# Lecture notes: a minibinder against an archaeal 16S rRNA aminocarboxypropyltransferase

The target is a 16S rRNA aminocarboxypropyltransferase from the TACK group of archaea; the chain shown may be one domain of it.

Target sequence: MDPVQLFVLHLHQCDPRKCTSLKLKRFGLVRLVGSPRRLPGGAIILTPFSRRVLNPSDRVTAVRRGIVAVDCSWNEIEVLRSLRLRGFGRRLPLLFAANPINYAKPHKLSTVEAFAAALYILGFEELADRLLSLFKWGPHFVSLNERLLSLYAKAKSESEVVDAERQIVRELLGG

Starting binder sequence: QKLTIEQLFTIFFSVFLRSEDPEEAEENLSELIKLYAENGGDAKKLIKELAEKAKEEIKEGEFIPPLKEFLKIIKRLA

Computed backbone of the complex, before any changes:
Amino acid sequence: MDPVQLFVLHLHQCDPRKCTSLKLKRFGLVRLVGSPRRLPGGAIILTPFSRRVLNPSDRVTAVRRGIVAVDCSWNEIEVLRSLRLRGFGRRLPLLFAANPINYAKPHKLSTVEAFAAALYILGFEELADRLLSLFKWGPHFVSLNERLLSLYAKAKSESEVVDAERQIVRELLGG
Amino acid sequence: QKLTIEQLFTIFFSVFLRSEDPEEAEENLSELIKLYAENGGDAKKLIKELAEKAKEEIKEGEFIPPLKEFLKIIKRLA
């Protein structure tokens, strides 16, 4: 029994070479749903538009209700912003993509990377590793972000994740 | 230690996305540009490169409305 249930709101036809959600579904690691109505109420919803950052205090909610990733086209992102999904929206803190299409772009984490990041921050490293192992480049996501994931996972609150993120940005820009 | 334009864009766009409104975003991005310049970076060149990268990302078709707002703010900082 996996400790956290994973759902993908899948709103577009995706290129199979780019869409990690389809592979995750094929291996029974996520449930794809085609409409917001089919999502579990009260879940953690990964979205770049939330002002709330994912942090370890979200673990209880994730265990009880699951985690939702949204996999939609850019034309549908504004519709999702205007829609009120039932659940708790969370953005991921600064992390760098390892997937070859969007290397080093945090706003372009693949679905598997978004789930793996969330799971690492919430303390479910084994499940995160299982998801990433399906992709040749997947384990590199962890090594690329090792210090960042460790700092975020050790945080005791949302504000501590924000502080860690802020410090990382200052270090990267300041040398 | 030198960040690529991809990494710089990533940092700047992330700060933009977490800002509450356009005024806060402009303040936050201006502070990042100042920090970059204080560490020897060319602020005018960075602003130009961030704007060009935002235009490229818009053509790729993700985050278009946020990218358009980001581009507008970056141009104001020039």

Every structure and every binding effect described here was computed by prediction, and none was measured at the bench.

1. The first mutant carried E62Q and F63L, neighbors in the loop after the binder's third helix. Glu62 had only grazed the target's Trp74 and Lys108, while Phe63 packed against Ile77 and His107. Scored against the working design, the mutant was predicted to bind equivalently, so the working design stayed as it was. In the model, Gln62 hydrogen-bonded to Lys108, and Leu63 packed against Trp74 and Ile77 but no longer against His107. Leucine is still hydrophobic, which may be why the exchange cost so little.

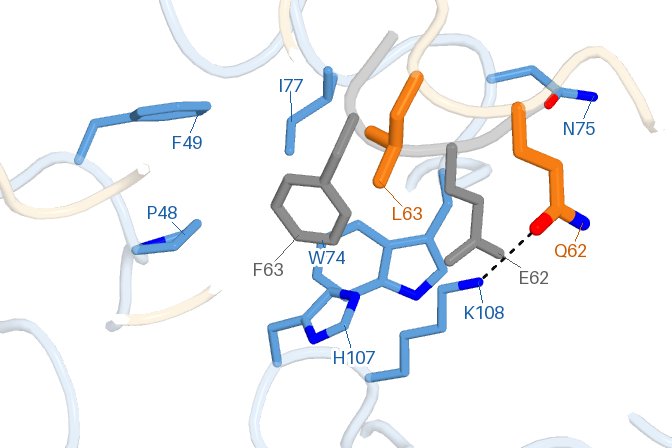
Close-up of E62Q and F63L, with the old side chains in gray, the new ones in orange and the target's Trp74, Ile77, His107 and Lys108 in blue. Throughout, dashed lines are the polar contacts of just the one model drawn; the text goes by what most predictions agree on, which may be fewer bonds.

2. The second mutant combined E6K, in the binder's first helix, with K53R, in its third. Glu6 had formed a salt bridge with the target's Lys105; Lys53 sat near that same lysine, like charge facing like. The edits appeared inconsequential for predicted binding, and neither was kept. Lys6 merely brushed Ala104, its salt bridge gone, and Arg53 remained close to Lys105 with the same unfavorable charge. The contacts do not explain why losing the salt bridge went unpunished; perhaps it had contributed little.

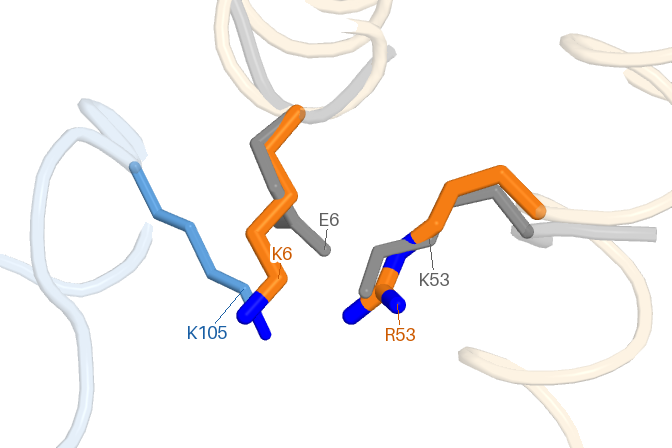
Close-up of E6K and K53R beside the target's Lys105.

3. The third mutant paired L3V, in the loop leading into the first helix, with G61A, in the loop after the third. Leu3 had packed against the target's Leu172, and Gly61 had made no steady contact. Predicted binding stayed level with these edits, and the working design was unchanged. Val3 still packed against Leu172, and Ala61 made only a light contact with Asn75. Valine is smaller than leucine but equally nonpolar, which probably preserved the contact.

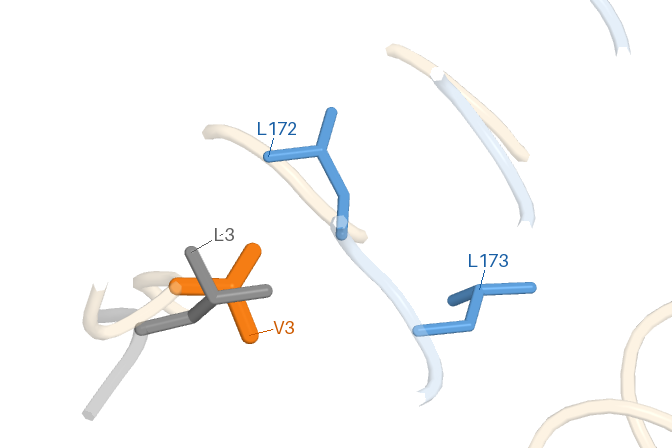
Close-up of L3V with the target's Leu172 and Leu173.

4. The fourth mutant joined T10R, in the first helix, to E60W, near the end of the third. Thr10 had packed against the target's Lys105 and Pro106, and Glu60 had formed a salt bridge with Lys108. In this mutant the bond with the target was predicted to be weaker than in the working design, so both edits were dropped. The model did not place the new side chains reliably enough for their contacts to be read. Charge is a plausible reason: beside a surface rich in lysine, the pair added a positive charge and removed a negative one.

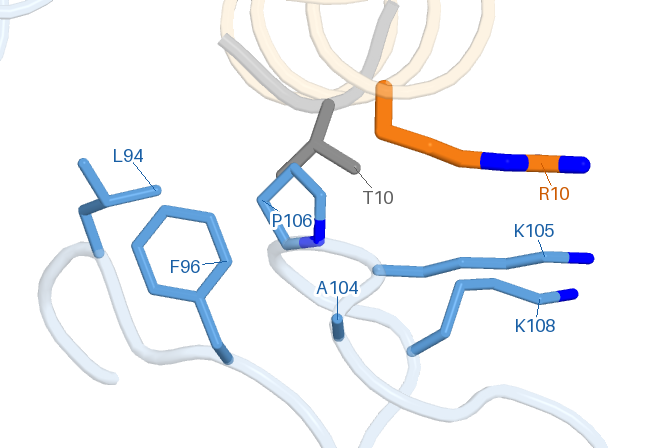
Close-up of T10R with the target's Phe96, Ala104, Lys105 and Pro106.

5. The fifth mutant carried L17K, late in the first helix, and N39H, at the end of the second. Leu17 had made no steady contact with the target, while Asn39 packed against Gly174. With these edits, the binder's association with the target was predicted to deteriorate, and the working design stood. Neither new side chain had a trustworthy position, so the contacts offer no explanation, and the loss cannot be assigned to one edit or the other.

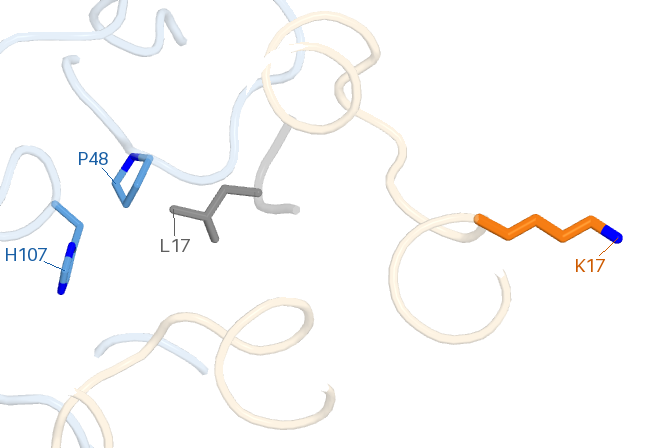
Close-up of L17K, with the mutant laid onto the earlier design's pose, near the target's Pro48 and His107.

6. The sixth mutant combined E6D with F63L. As before, Glu6 had its salt bridge with the target's Lys105, and Phe63 packed against Ile77 and His107. The mutant was judged equivalent to the working design in predicted binding, and nothing was carried forward. Asp6 made no steady contact with the target, probably because its side chain is shorter than glutamate's. Leu63 again packed against Trp74 and Ile77.

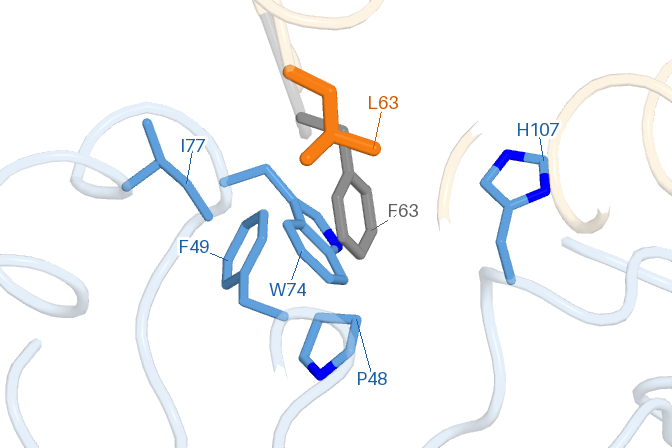
Close-up of F63L with the target's Trp74, Ile77 and His107.

7. The seventh mutant placed G61Y beside F63I in the loop after the third helix. Gly61 had no steady contact to lose; Phe63 had its packing against the target's Ile77 and His107. Together the edits appeared inconsequential for predicted binding, and the working design remained in place. Tyr61 packed against Trp74 and Lys108 and hydrogen-bonded to Lys108, whereas Ile63 only skimmed Trp74, Asn75 and Ile77. The large aromatic residue at 61 may have made up for the weaker packing at 63.

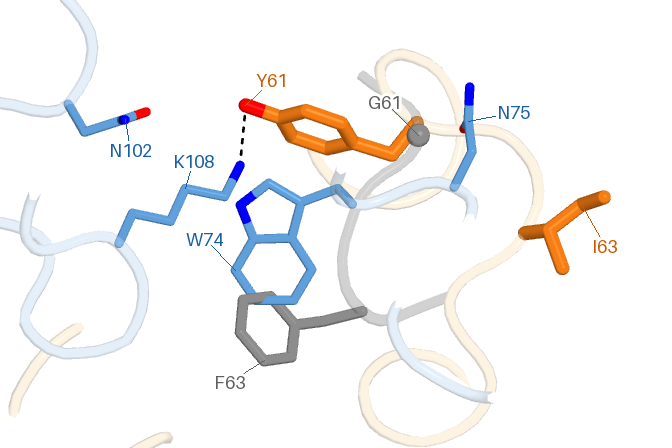
Close-up of G61Y and F63I, with the old binder laid onto the new pose, near the target's Trp74, Asn75, Asn102 and Lys108.

8. The eighth mutant carried R18N, at the end of the first helix, and N39I, at the end of the second. Arg18 had packed against the target's Arg91 despite the like charges and formed a salt bridge with Glu165, while its backbone hydrogen-bonded to Arg51. Asn39 had packed against Gly174. Predicted binding dropped with these edits, and neither was kept. The new side chains could not be placed with confidence. Asparagine is shorter and polar, so it may have packed poorly against Arg91, but the contribution of N39I cannot be separated.

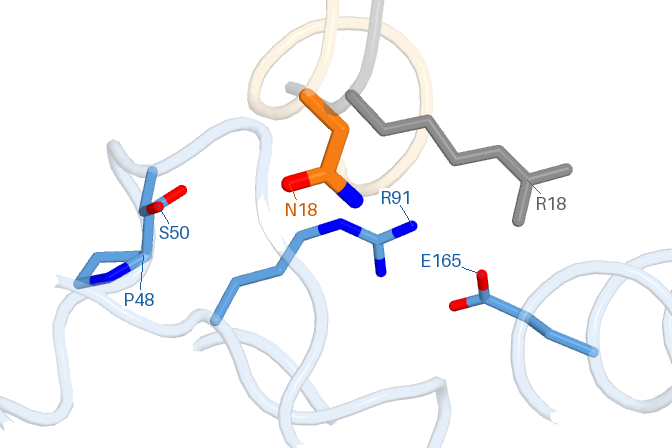
Close-up of R18N with the target's Pro48, Ser50, Arg91 and Glu165.

9. The ninth mutant changed two phenylalanines to isoleucine: F12I, in the first helix, and F63I, in the loop after the third. Phe12 had only grazed the target's Leu173, and Phe63 packed against Ile77 and His107. In this mutant the bond with the target was predicted to be as strong as in the working design, which did not change. Neither isoleucine made a steady contact, and nearby Thr10 lost its packing against Lys105. The contacts alone do not explain why so much could be given up without a predicted cost.

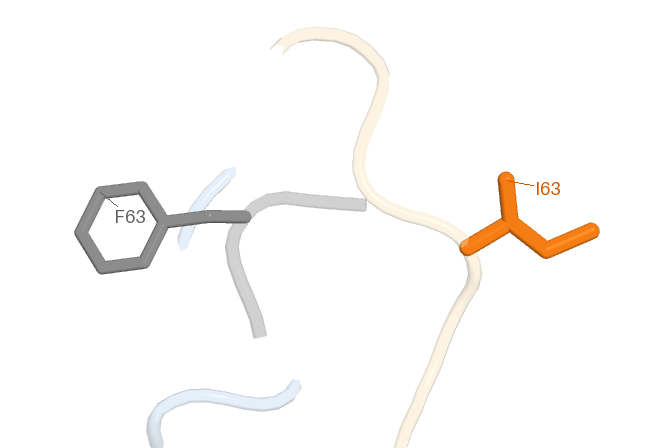
Close-up of F63I, with the old binder laid onto the new pose; no target residue is close enough to be drawn.

10. The tenth mutant combined S14H, in the first helix, with E62D, in the loop after the third. Ser14 had just touched the target's Pro106, and Glu62 had grazed Trp74 and Lys108. With these edits, the binder's association with the target was predicted to improve by a large margin, and both entered the working design. His14 packed against Pro93, Leu94 and Glu165 and hydrogen-bonded to Glu165. Asp62 packed against Trp74 and hydrogen-bonded to its backbone, while Phe63 lost its contact with Ile77. Histidine is larger than serine and has both a ring and polar atoms, which could account for its richer contacts; how the gain divides between the edits is unknown.

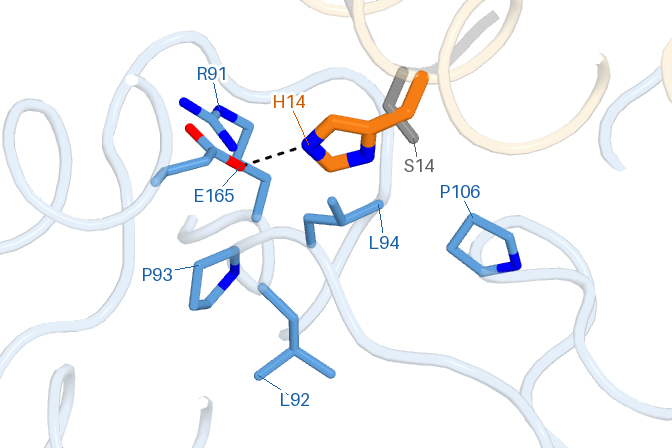
Close-up of S14H with the target's Pro93, Leu94, Pro106 and Glu165.

11. The eleventh mutant added L35F, in the second helix, and A78Q, at the binder's last residue. Leu35 had packed against the target's Arg170 and Leu173; Ala78 had touched nothing steadily. Scored against the working design, the mutant was predicted to bind better, and both edits were carried forward. Phe35 kept the old contacts and added Gly174, whereas Gln78 made no steady contact. Elsewhere, His14 gained a hydrogen bond to the backbone of Leu94, Leu32 packed against Val169, and Glu60 formed a salt bridge with Lys105. Phenylalanine's larger nonpolar surface may have helped, though the edits were never tested apart.

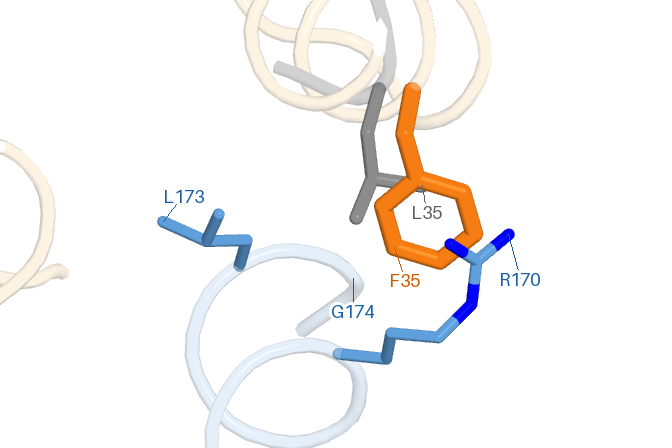
Close-up of L35F with the target's Arg170, Leu173 and Gly174.

12. The twelfth mutant carried I11L and R18G, both in the first helix. Ile11 had packed against the target's Val169, Leu172 and Leu173. Arg18 packed against Arg91 and Glu165 and held its salt bridge with Glu165, though it also lay near the like-charged Arg91 and Arg166. The edits appeared severely detrimental to predicted binding, and the working design was retained. Leu11 packed against Leu94, Leu172 and Leu173 but lost Val169, and Gly18 barely reached Arg91. Thr10 and Glu57 also lost contacts, while Glu6 and Glu20 gained some. Glycine has no side chain to pack against Arg91, a likely part of the loss.

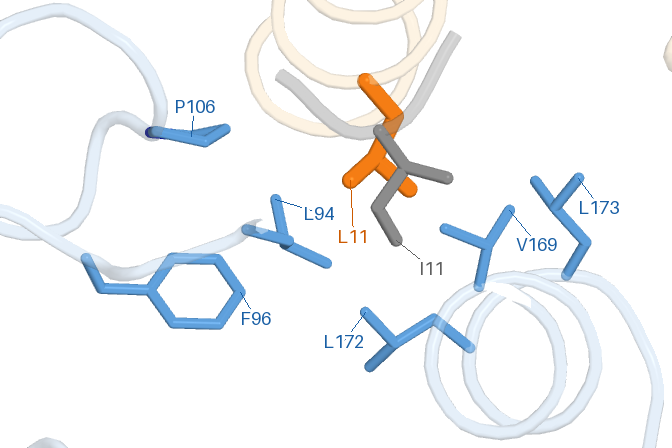
Close-up of I11L with the target's Leu94, Val169, Leu172 and Leu173.

13. The thirteenth mutant joined H14N to R18A in the first helix. His14 had packed against the target's Pro93, Leu94 and Glu165, with hydrogen bonds to Glu165 and the backbone of Leu94. Arg18 had the same contacts as in the previous comparison. Predicted binding dropped, and neither edit was kept. Asn14 made only light contact with Leu94 and Pro106, and Ala18 with Arg51 and Arg91; Phe9 gained packing against His107. Both new side chains are smaller, which probably left the surface less well covered.

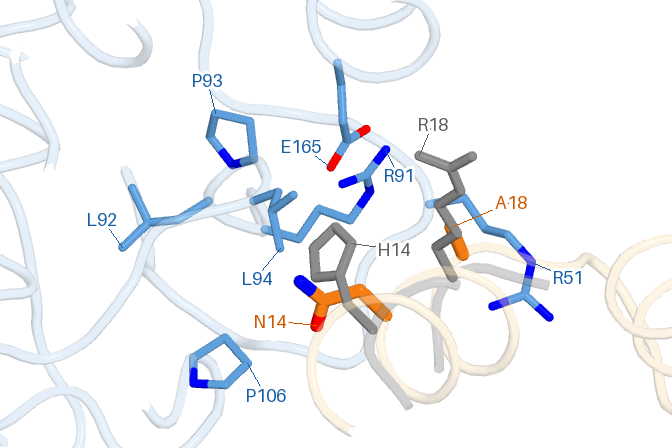
Close-up of H14N and R18A with the target's Arg91, Pro93, Leu94 and Glu165.

14. The fourteenth mutant combined E57R, in the third helix, with D62V, in the loop after it. Glu57 had formed salt bridges with the target's Lys105 and Lys108, and Asp62 had packed against Trp74. In this mutant the bond with the target was predicted to be weaker than in the working design, which was left unchanged. Arg57 packed against Lys105 with like charges close together, while Val62 still packed against Trp74. Replacing attraction with repulsion at 57 is a plausible cause, though the loss of the negative charge at 62 may also have mattered.

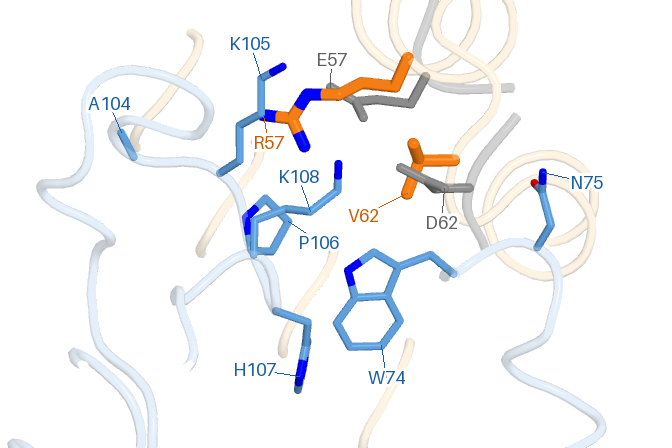
Close-up of E57R and D62V with the target's Trp74, Lys105 and Lys108.

15. The fifteenth mutant carried L17M and R18I at the end of the first helix. Leu17 had lightly touched the target's Arg51 and His107; Arg18 still had its packing, its salt bridge with Glu165 and its two like-charged neighbors, Arg91 and Arg166. With these edits, the binder's association with the target was predicted to improve, and both joined the working design. Met17 made light contact with Pro48 and Phe49, and Ile18 packed against Arg91. Glu6, Gln7 and Phe9 gained packing, while Thr10 and Glu57 lost some contacts. Ile18 may have helped by removing a positive charge near two arginines while keeping enough bulk to pack.

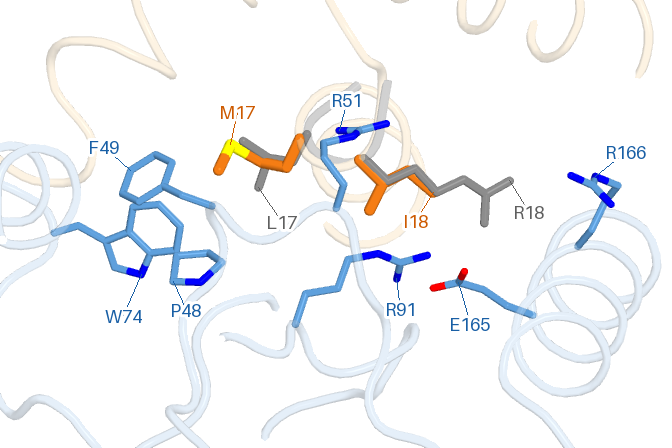
Close-up of L17M and R18I with the target's Pro48, Phe49, Arg91, Glu165 and Arg166.

The last mutant was the overall best, predicted to bind far better than the starting design. It carries S14H, L17M, R18I, L35F, E62D and A78Q.

Final binder sequence: QKLTIEQLFTIFFHVFMISEDPEEAEENLSELIKFYAENGGDAKKLIKELAEKAKEEIKEGDFIPPLKEFLKIIKRLQ

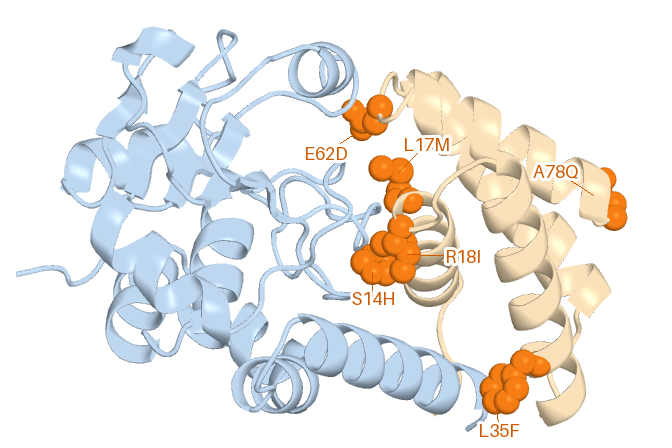
The whole final complex, with the target in pale blue, the binder in pale orange and the side chains that differ from the start shown as orange spheres.

What this target wants from a binder

The predictions favor a nonpolar core on the target's Val169, Leu172 and Leu173. Binder positions 11, 32 and 35 supply it, with isoleucine, leucine and phenylalanine in the final design. Position 3 accepted valine as well as leucine. I11L belonged to a sharply worse pair, so isoleucine is the safer choice at 11, though R18G may have caused much of that loss.

At position 14, the predictions favor histidine, which reaches Pro93, Leu94 and Glu165; asparagine there came with a loss. Position 18 seems to need bulk against Arg91 more than it needs charge. Isoleucine was in a better pair, while asparagine, glycine and alanine were all in worse ones.

Around Lys105 and Lys108, acidic side chains at 57, 60 and 62 look suitable, and added positive charge at 10 or 57 is best avoided. Not every salt bridge matters equally, since position 6 tolerated both lysine and aspartate. Position 63 also looks forgiving: leucine and isoleucine held level there, always alongside another edit. Asn39, packed against Gly174, is best left alone, because both pairs that changed it were predicted to be worse. Most edits were tried in pairs, so these lessons are leads for single-edit tests.